Substitutions in a nanobody against a RelE/ParE family toxin

The target is a type II toxin-antitoxin system RelE/ParE family toxin from Bacteroidota, or possibly one domain of it: MEKVVKKVIYSSKFFNDLQTIYLYGYEALGSTIADIFQEKILHLTYGLSYQSYLYPECRHLATKTQIYRNIILDDYLIIYRIKSTKIKVLRVLHGSRKIKTIKAVKKIKTK

The starting binder is a nanobody (VHH) of 112 residues: EVQLVESGGGLVQAGGSLRLSCVASGITIKGVAMAWYRQPPGNERDWVATISRTLPIEADSVKGRFTVSRDNAKNTLYLQMNSLEPEDTATYYCWDWRHQIWGQGTLVTVSS

Structure prediction before any mutation:
């Protein structure tokens, strides 16, 4: 069986989110734990190249083809989008964020 | 003293190439997540590329044109920029995730 491997790309908003999360973790738990959490997020997202359909649809971004999905890690949602040849990692948000903020993810450019 | 010093910026015509360097002193960058950001004139600082402890990752808008890398022996982070466009005009900053520090920035101007 031939596996389809898709290119993983990242939005700048994702890395802005990640910077905020890192700082928060650094202040609360110290640099060692913040480093580990950051690297875990990056490895999980990079692994989407071969397991993008493993994770559930993002419930606030429902579509007929279920292209918006999320990895749930602790209280965070890592939101990504599946396209024919690419996976785009869009945001990493605390799960309690307002629905409006989550729905705005659809406006992130796919370039 | 801990600092990051960027260099390699300048004026270049569209389609050209530049290689930016970020030399770290007072810390080692081996095993540390590092990043490049850029701030276009009159705009917010925007992510360009990250090199994690294990993975290089570039923004989609620059992927295929820019490559982030590191030379641990020289304690230096690099950004190789090819096929430059006027929209790439910005001050480019090096960022150290572990120590939460920015470099001073290096200006890249791409003329049409």
């Amino acid at each position: 069986m031939e596996k389809v491997v898709k290119k993983v790309i990242y939005s700048s908003k994702f890395f802005n989110d990640l910077q905020t999360i890192y700082l928060y973790g650094y202040e609360a738990l110290g640099s060692t734990i913040a480093d580990i959490f950051q690297e875990k997020i990056l490895h999980l997202t990079y692994g989407l190249s071969y397991q993008s359909y493993l994770y559930p649809e993002c419930r606030h971004l429902a579509t007929k083809t279920q292209i918006y999905r999320n990895i749930i890690l602790d209280d965070y949602l890592i939101i990504y989008r599946i396209k024919s040849t690419k996976i785009k990692v869009l945001r990493v948000l605390h799960g309690s964020r307002k629905i409006k903020t989550i729905k705005a993810v659809k406006k992130i450019k796919t370039k | 003293e801990v600092q990051l010093v960027e260099s390699g910026g300048g004026l270049v015509q569209a389609g050209g190439s530049l290689r930016l360097s970020c030399v770290a002193s007072g810390i080692t960058i081996k095993g540390v997540a590092m990043a490049w950001y850029r701030q276009p004139p009159g705009n917010e600082r925007d992510w360009v590329a990250t090199i994690s402890r294990t993975l290089p990752i570039e923004a989609d808008s620059v992927k295929g044109r820019f490559t982030v890398s590191r030379d641990n022996a020289k304690n230096t982070l690099y950004l190789q920029m090819n096929s430059l466009e006027p929209e790439d005009t910005a001050t480019y900053y090096c960022w150290d995730w572990r120590h939460q520090i920015w470099g001073q920035g290096t200006l890249v101007t791409v003329s049409s």

Both chains are numbered sequentially, without an antibody numbering scheme. The site is mostly helical, with one stretch of the target running from S12 to L23, another from D35 to Y46, and strand residues such as K7, I9 and Y10 alongside. The nanobody's CDR2 meets target E39, H43 and Y46, and shares target Y10 and F15 with framework residue W47. Its CDR3 lies against target L18, Q19, Y22, L23, D35 and Q38.

Every structure and every change in binding described here is a computational prediction, and none has been checked by measurement. Each round alters the baseline, meaning the best design so far, and is compared with it.

1. L55D, in CDR2, is predicted to be deleterious. The binder's L55 rests against target H43 and Y46, whereas the aspartate variant cannot be placed on the target with confidence. A short, charged side chain probably makes a poor cover for these rings and is costly to take out of water. The baseline keeps L55.

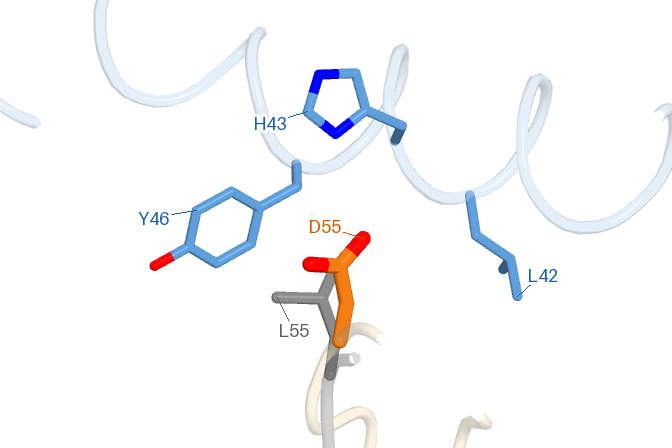
L55D beside target L42, H43 and Y46, with the old side chain in gray, the new one in orange and the target's residues in blue. Here and below, any dashes link polar atoms that lie close in one sampled model; only those that persist from model to model count as bonds in the text.

2. With L55Q, predicted affinity is lower, and again no reliable complex emerges. Glutamine is uncharged and longer than aspartate, so charge alone is unlikely to explain the previous round. Both results suggest that target H43 and Y46 prefer a nonpolar partner, and leucine stays.

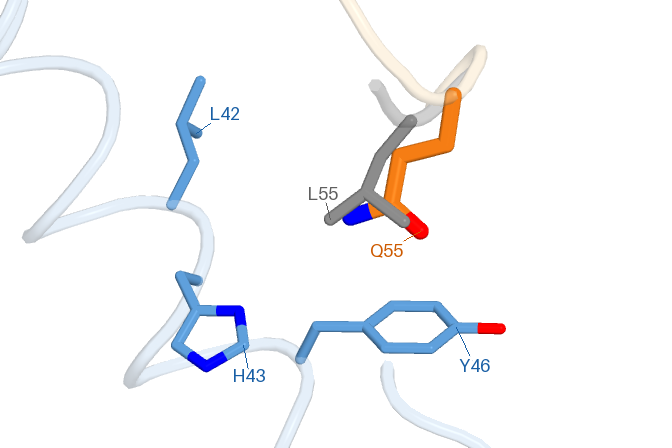
L55Q with target L42, H43 and Y46.

3. R53P and I57F, made together in CDR2, give a better predicted binder. R53 touches target E39 and hydrogen-bonds to it through the backbone, while proline only grazes it. I57 lies on target Y10 and F15, and phenylalanine reaches Y10, L42 and Y46. The ring may fill this hydrophobic patch better and proline may stiffen the loop, but their contributions cannot be separated. Both enter the baseline.

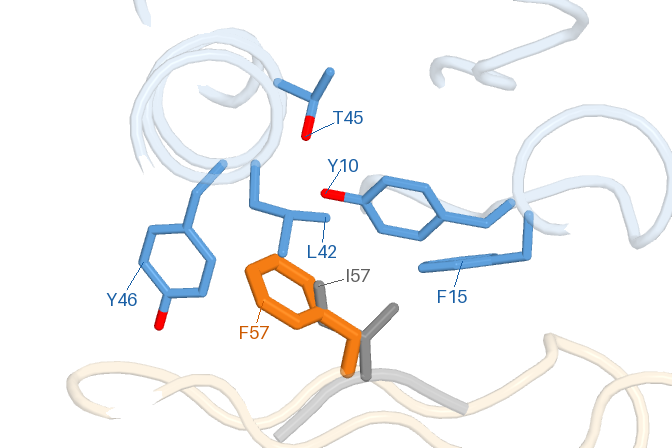
I57F among target Y10, F15, L42, T45 and Y46.

4. Predicted affinity decreases sharply with the CDR2 pair S52I and T54L. In the baseline, the hydroxyls at both positions can serve as partners for the target's E39 carboxylate, and both residues hydrogen-bond to it. Isoleucine and leucine add bulk and offer no such group. The variant has no trustworthy pose, so either substitution could be responsible, and neither is kept.

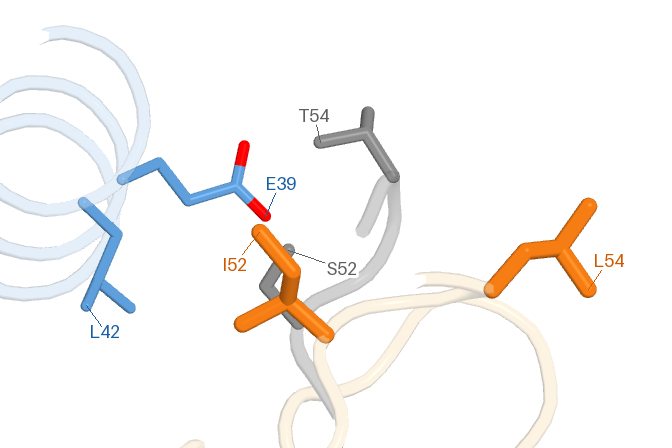
S52I and T54L near target E39 and L42.

5. Combining T54S in CDR2 with R98N in CDR3 makes a much poorer predicted binder, with no confidently modelled complex. Serine retains the kind of hydroxyl that T54 offers target E39. Asparagine, however, lacks the charge and reach with which R98 forms a salt bridge to target D35 and touches S31. That looks the larger disturbance, though this round cannot isolate it. Both are discarded.

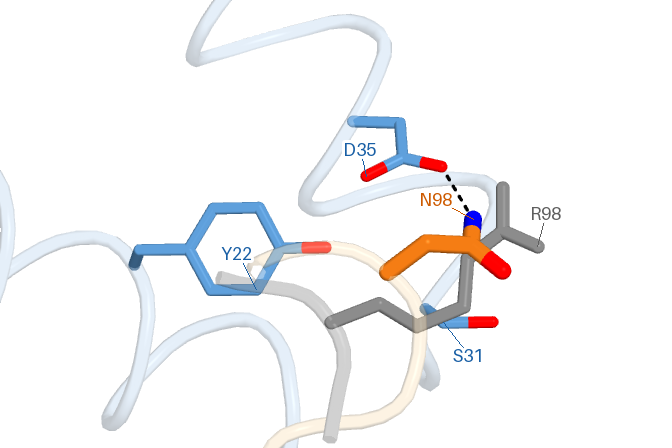
R98N with target Y22, S31 and D35.

6. F57R lowers predicted affinity. The baseline's phenylalanine sits against target Y10, L42 and Y46, and the arginine variant finds no dependable position on the target. Arginine can stack on aromatic rings, but burying its charge in this largely nonpolar patch probably costs more than stacking returns. F57 remains.

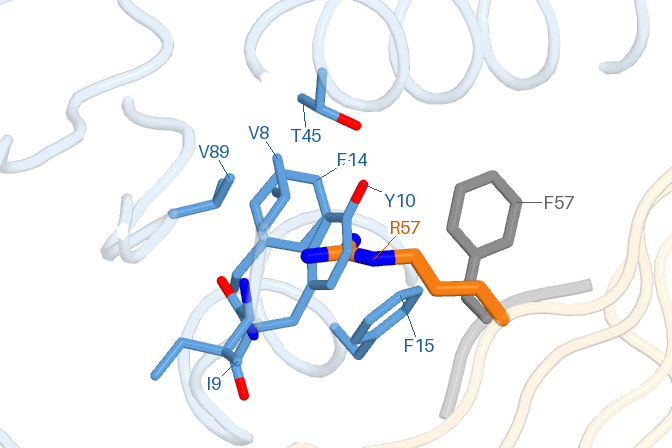
F57R, laid onto the baseline's pose, with target residues including V8, I9, Y10, F15 and T45.

7. W97M, in CDR3, is predicted to be roughly neutral. Tryptophan contacts target L18, Q19, Y22 and Q38, while methionine keeps only Q19 and Q38. Since the lost contacts cost little, the full bulk of tryptophan seems unnecessary, and a flexible nonpolar chain can stand in. With no clear gain, the baseline is unchanged.

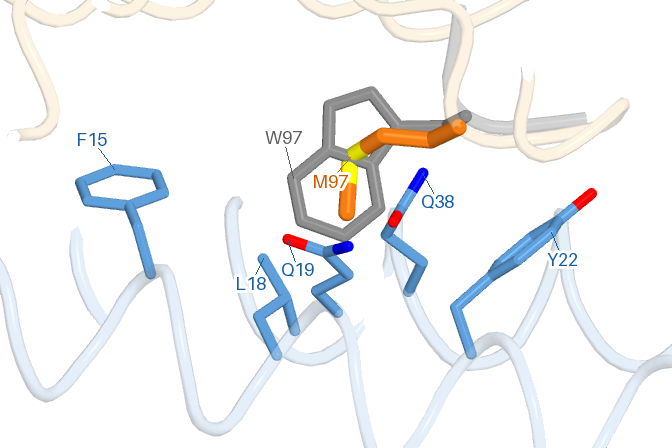
W97M against target F15, L18, Q19, Y22 and Q38.

8. R98Q on its own is predicted to be strongly deleterious. Glutamine can form hydrogen bonds, but it cannot reproduce the arginine's salt bridge to target D35, and the variant's placement is uncertain. This supports the idea that the charge pair matters and that losing it contributed in round 5. R98 is retained.

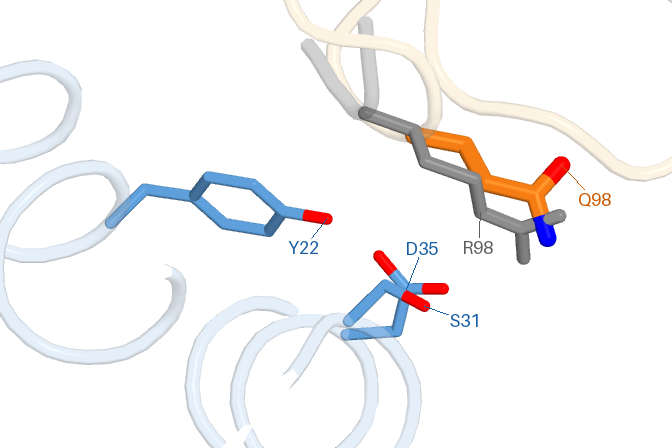
R98Q with target Y22, S31 and D35.

9. With S52T and F57I together, predicted affinity is far lower and no convincing complex forms. Threonine keeps a hydroxyl for target E39 but adds a methyl group that may crowd it. Isoleucine restores the starting residue at 57, giving up the ring that lies on target Y10, L42 and Y46. The loss cannot be assigned to either, and both are dropped.

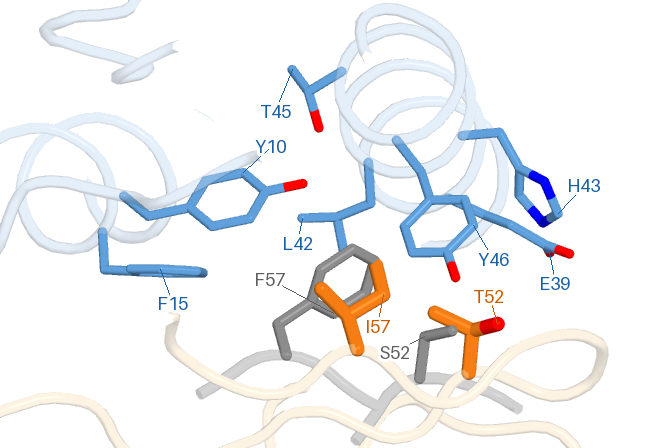
F57I and S52T with target residues including Y10, F15, E39, L42 and Y46.

10. Predicted affinity increases greatly with W97F. Phenylalanine keeps the contacts with target L18, Q19 and Q38 and gives up Y22, which the binder's R98 now lies against. A smaller ring may fit this space more comfortably than tryptophan while still reaching target L18, as methionine does not. It may also leave room for the neighbouring arginine. F97 joins the baseline.

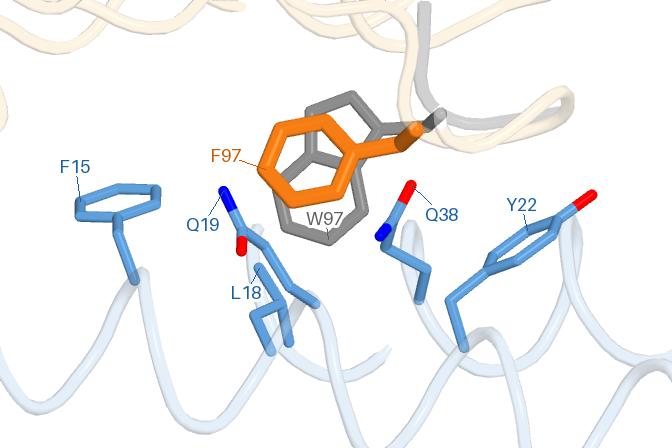
W97F against target F15, L18, Q19, Y22 and Q38.

11. A33N, in CDR1, yields a far poorer predicted binder. Alanine scarcely reaches target Q38, while asparagine presses against it and makes a hydrogen bond. These contacts do not explain the loss, though crowding or the cost of burying an amide might. An added hydrogen bond is no guarantee of a better design, and A33 stays.

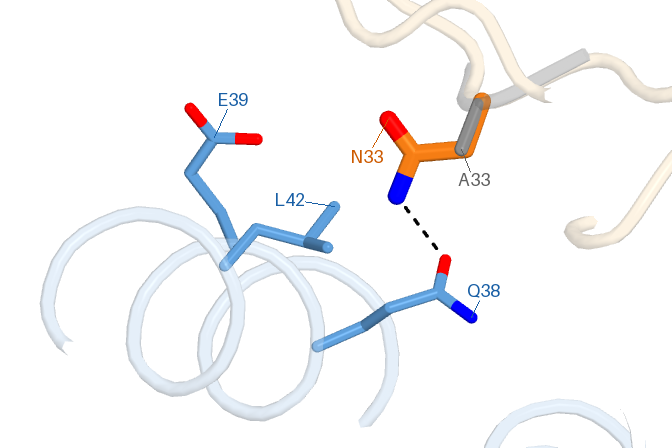
A33N near target Q38, E39 and L42.

12. S52R brings a steep decrease in predicted affinity. Arginine might seem a natural partner for the target's acidic E39, yet the variant cannot be positioned reliably. Serine already hydrogen-bonds to E39 at short range, so there may be no room for a long side chain, whatever its charge. The substitution is set aside.

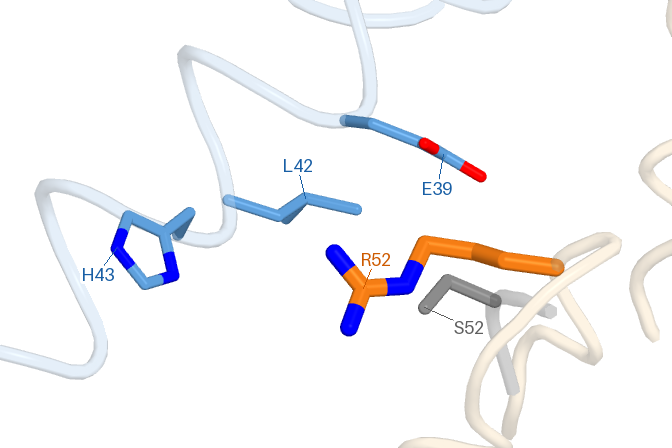
S52R with target E39, L42 and H43.

13. Q100Y, in CDR3, is predicted to be highly deleterious. Glutamine touches target L23, and tyrosine keeps that contact while adding target Q19. Nothing in the contacts accounts for the outcome. A bulky, rigid ring may simply suit this part of the loop less well than a flexible amide. The baseline keeps Q100.

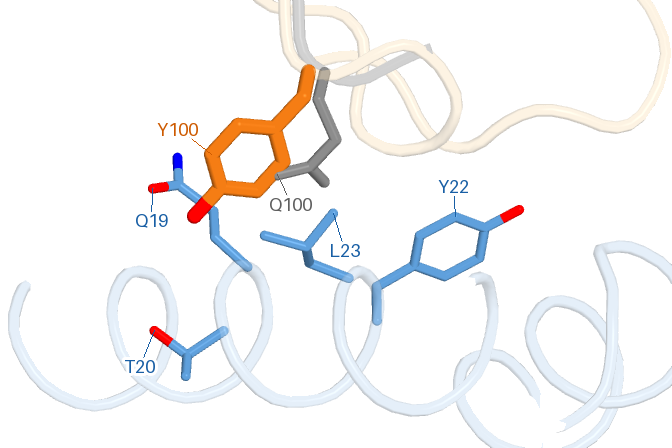
Q100Y beside target Q19, T20, Y22 and L23.

14. W95L, also in CDR3, gives a poorer predicted binder. Leucine still touches target Q19, as tryptophan does, but the binder's F97 loses its contact with target Q38. The large ring at 95 may therefore help hold the loop in place as well as meeting the target directly. W95 is kept.

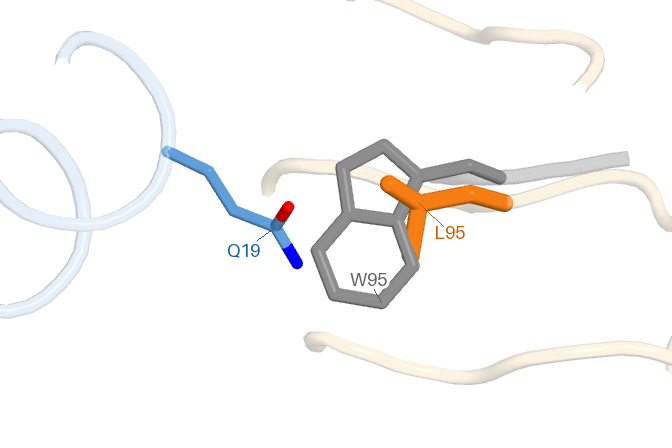
W95L next to target Q19.

15. Predicted affinity is much lower with T50K, in CDR2. Threonine sits against target F15, and the lysine variant has no credible pose. Lysine probably forces a long, charged chain into a nonpolar space that suits a compact residue. T50 remains in place.

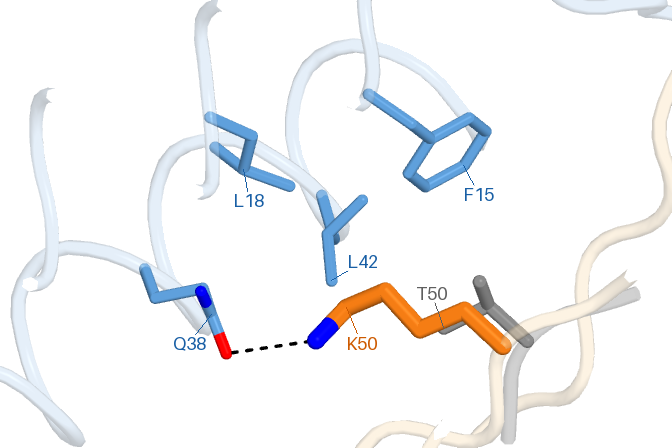
T50K with target F15, L18, Q38 and L42.

16. R98Y causes a large drop in predicted affinity and leaves the complex poorly defined. In the baseline, arginine lies along target Y22 and S31 and pairs with D35. Tyrosine offers a large surface and a hydroxyl but, like asparagine and glutamine, no positive charge. The missing salt bridge is the likeliest common cause, and R98 stays.

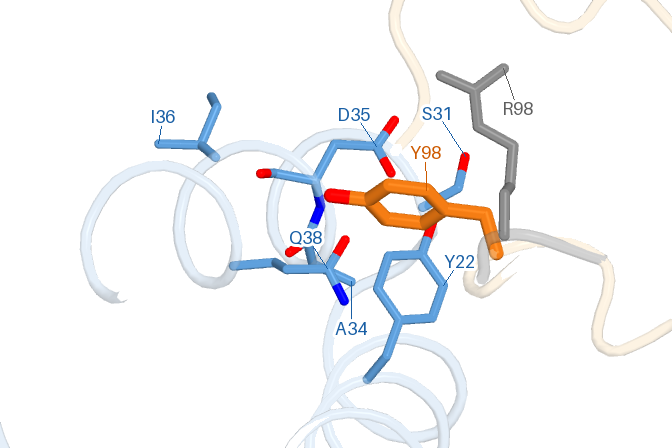
R98Y, laid onto the baseline's pose, with target residues including Y22, S31, D35 and Q38.

17. F97Q is predicted to be deleterious. Glutamine hydrogen-bonds to target Q38 and touches Y22, but loses the ring's contacts with L18 and Q19. The binder's R98 also leaves target Y22, and its framework loses both the hydrogen bond from D46 to target S12 and the salt bridge from D60 to target K7. This suggests that nonpolar filling at 97 helps seat the whole nanobody. F97 is retained.

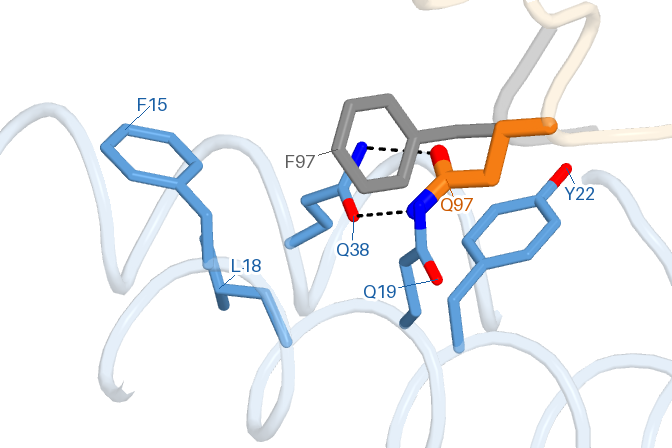
F97Q against target F15, L18, Q19, Y22 and Q38.

18. With P56I, in CDR2, predicted affinity is higher. Neither proline nor isoleucine makes a steady contact with the target. The neighbouring L55, however, now reaches target L42, while framework K63 loses touch with target K7. The benefit is probably indirect, with removal of proline's backbone constraint letting the loop settle closer to the helix. I56 is carried forward.

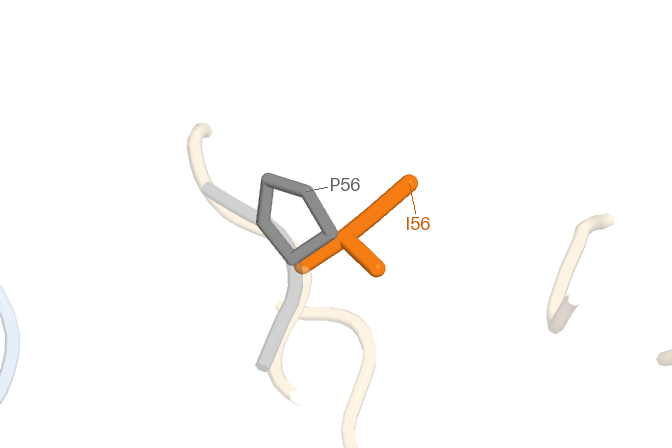
P56I, with no target residue close enough to be drawn.

19. S52L makes a far poorer predicted binder. Leucine touches target L42 but gives up serine's hydrogen bond to E39. The binder's P53 also loses E39, and its framework loses the hydrogen bonds from Y37 to target N16 and from D46 to target S12. The extra bulk seems to shift the binder, consistent with every variant that enlarges position 52 faring badly. S52 stays.

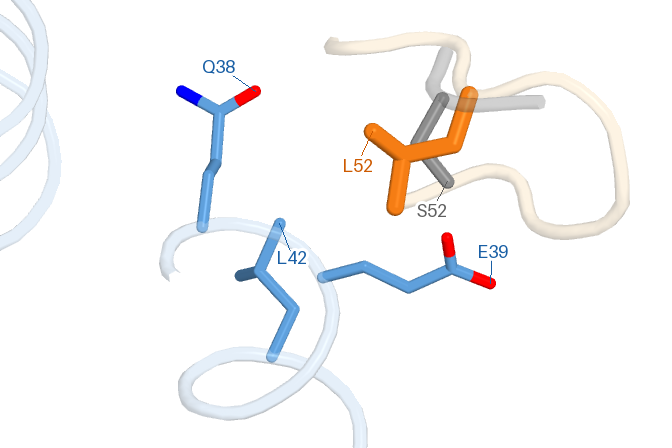
S52L near target Q38, E39 and L42.

The best design is the baseline from round 18, which carries R53P, P56I, I57F and W97F. It is a far better predicted binder than the start, and its interface is modelled with confidence.

Its sequence is: EVQLVESGGGLVQAGGSLRLSCVASGITIKGVAMAWYRQPPGNERDWVATISPTLIFEADSVKGRFTVSRDNAKNTLYLQMNSLEPEDTATYYCWDFRHQIWGQGTLVTVSS

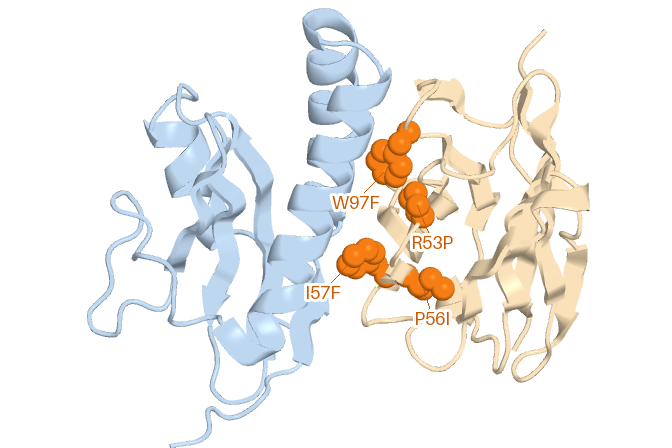
The whole final complex, with the target in pale blue, the binder in pale orange and the side chains that differ from the start as orange spheres.

Against this target, the predictions favor nonpolar side chains of the right size, flanked by well-placed polar ones. In CDR2, that means an aromatic F57 on target Y10, F15 and L42, a leucine at 55 on target L42, H43 and Y46, and a compact T50 on target F15. The binder's S52 and T54 supply small hydrogen-bonding partners for target E39, with T54 also reaching H43, although T54 is never varied alone. Isoleucine is preferred to proline at 56, apparently through the shape of the loop.

In CDR3, the predictions favor phenylalanine at 97 against target L18, Q19 and Q38, tryptophan at 95 on target Q19, and arginine at 98 to pair with target D35 and lie on Y22. The framework completes the modelled interface at positions left untested: W47 covers target Y10 and F15, Y37 hydrogen-bonds to target N16 and Q19, D46 hydrogen-bonds to target S12, and D60 pairs with target K7.

The predictions argue against charged or amide side chains in the nonpolar spaces at binder positions 50, 55, 57 and 97, against enlarging S52, and against removing the positive charge at 98. They also disfavor asparagine at 33 and tyrosine at 100, even though both add contact with the target.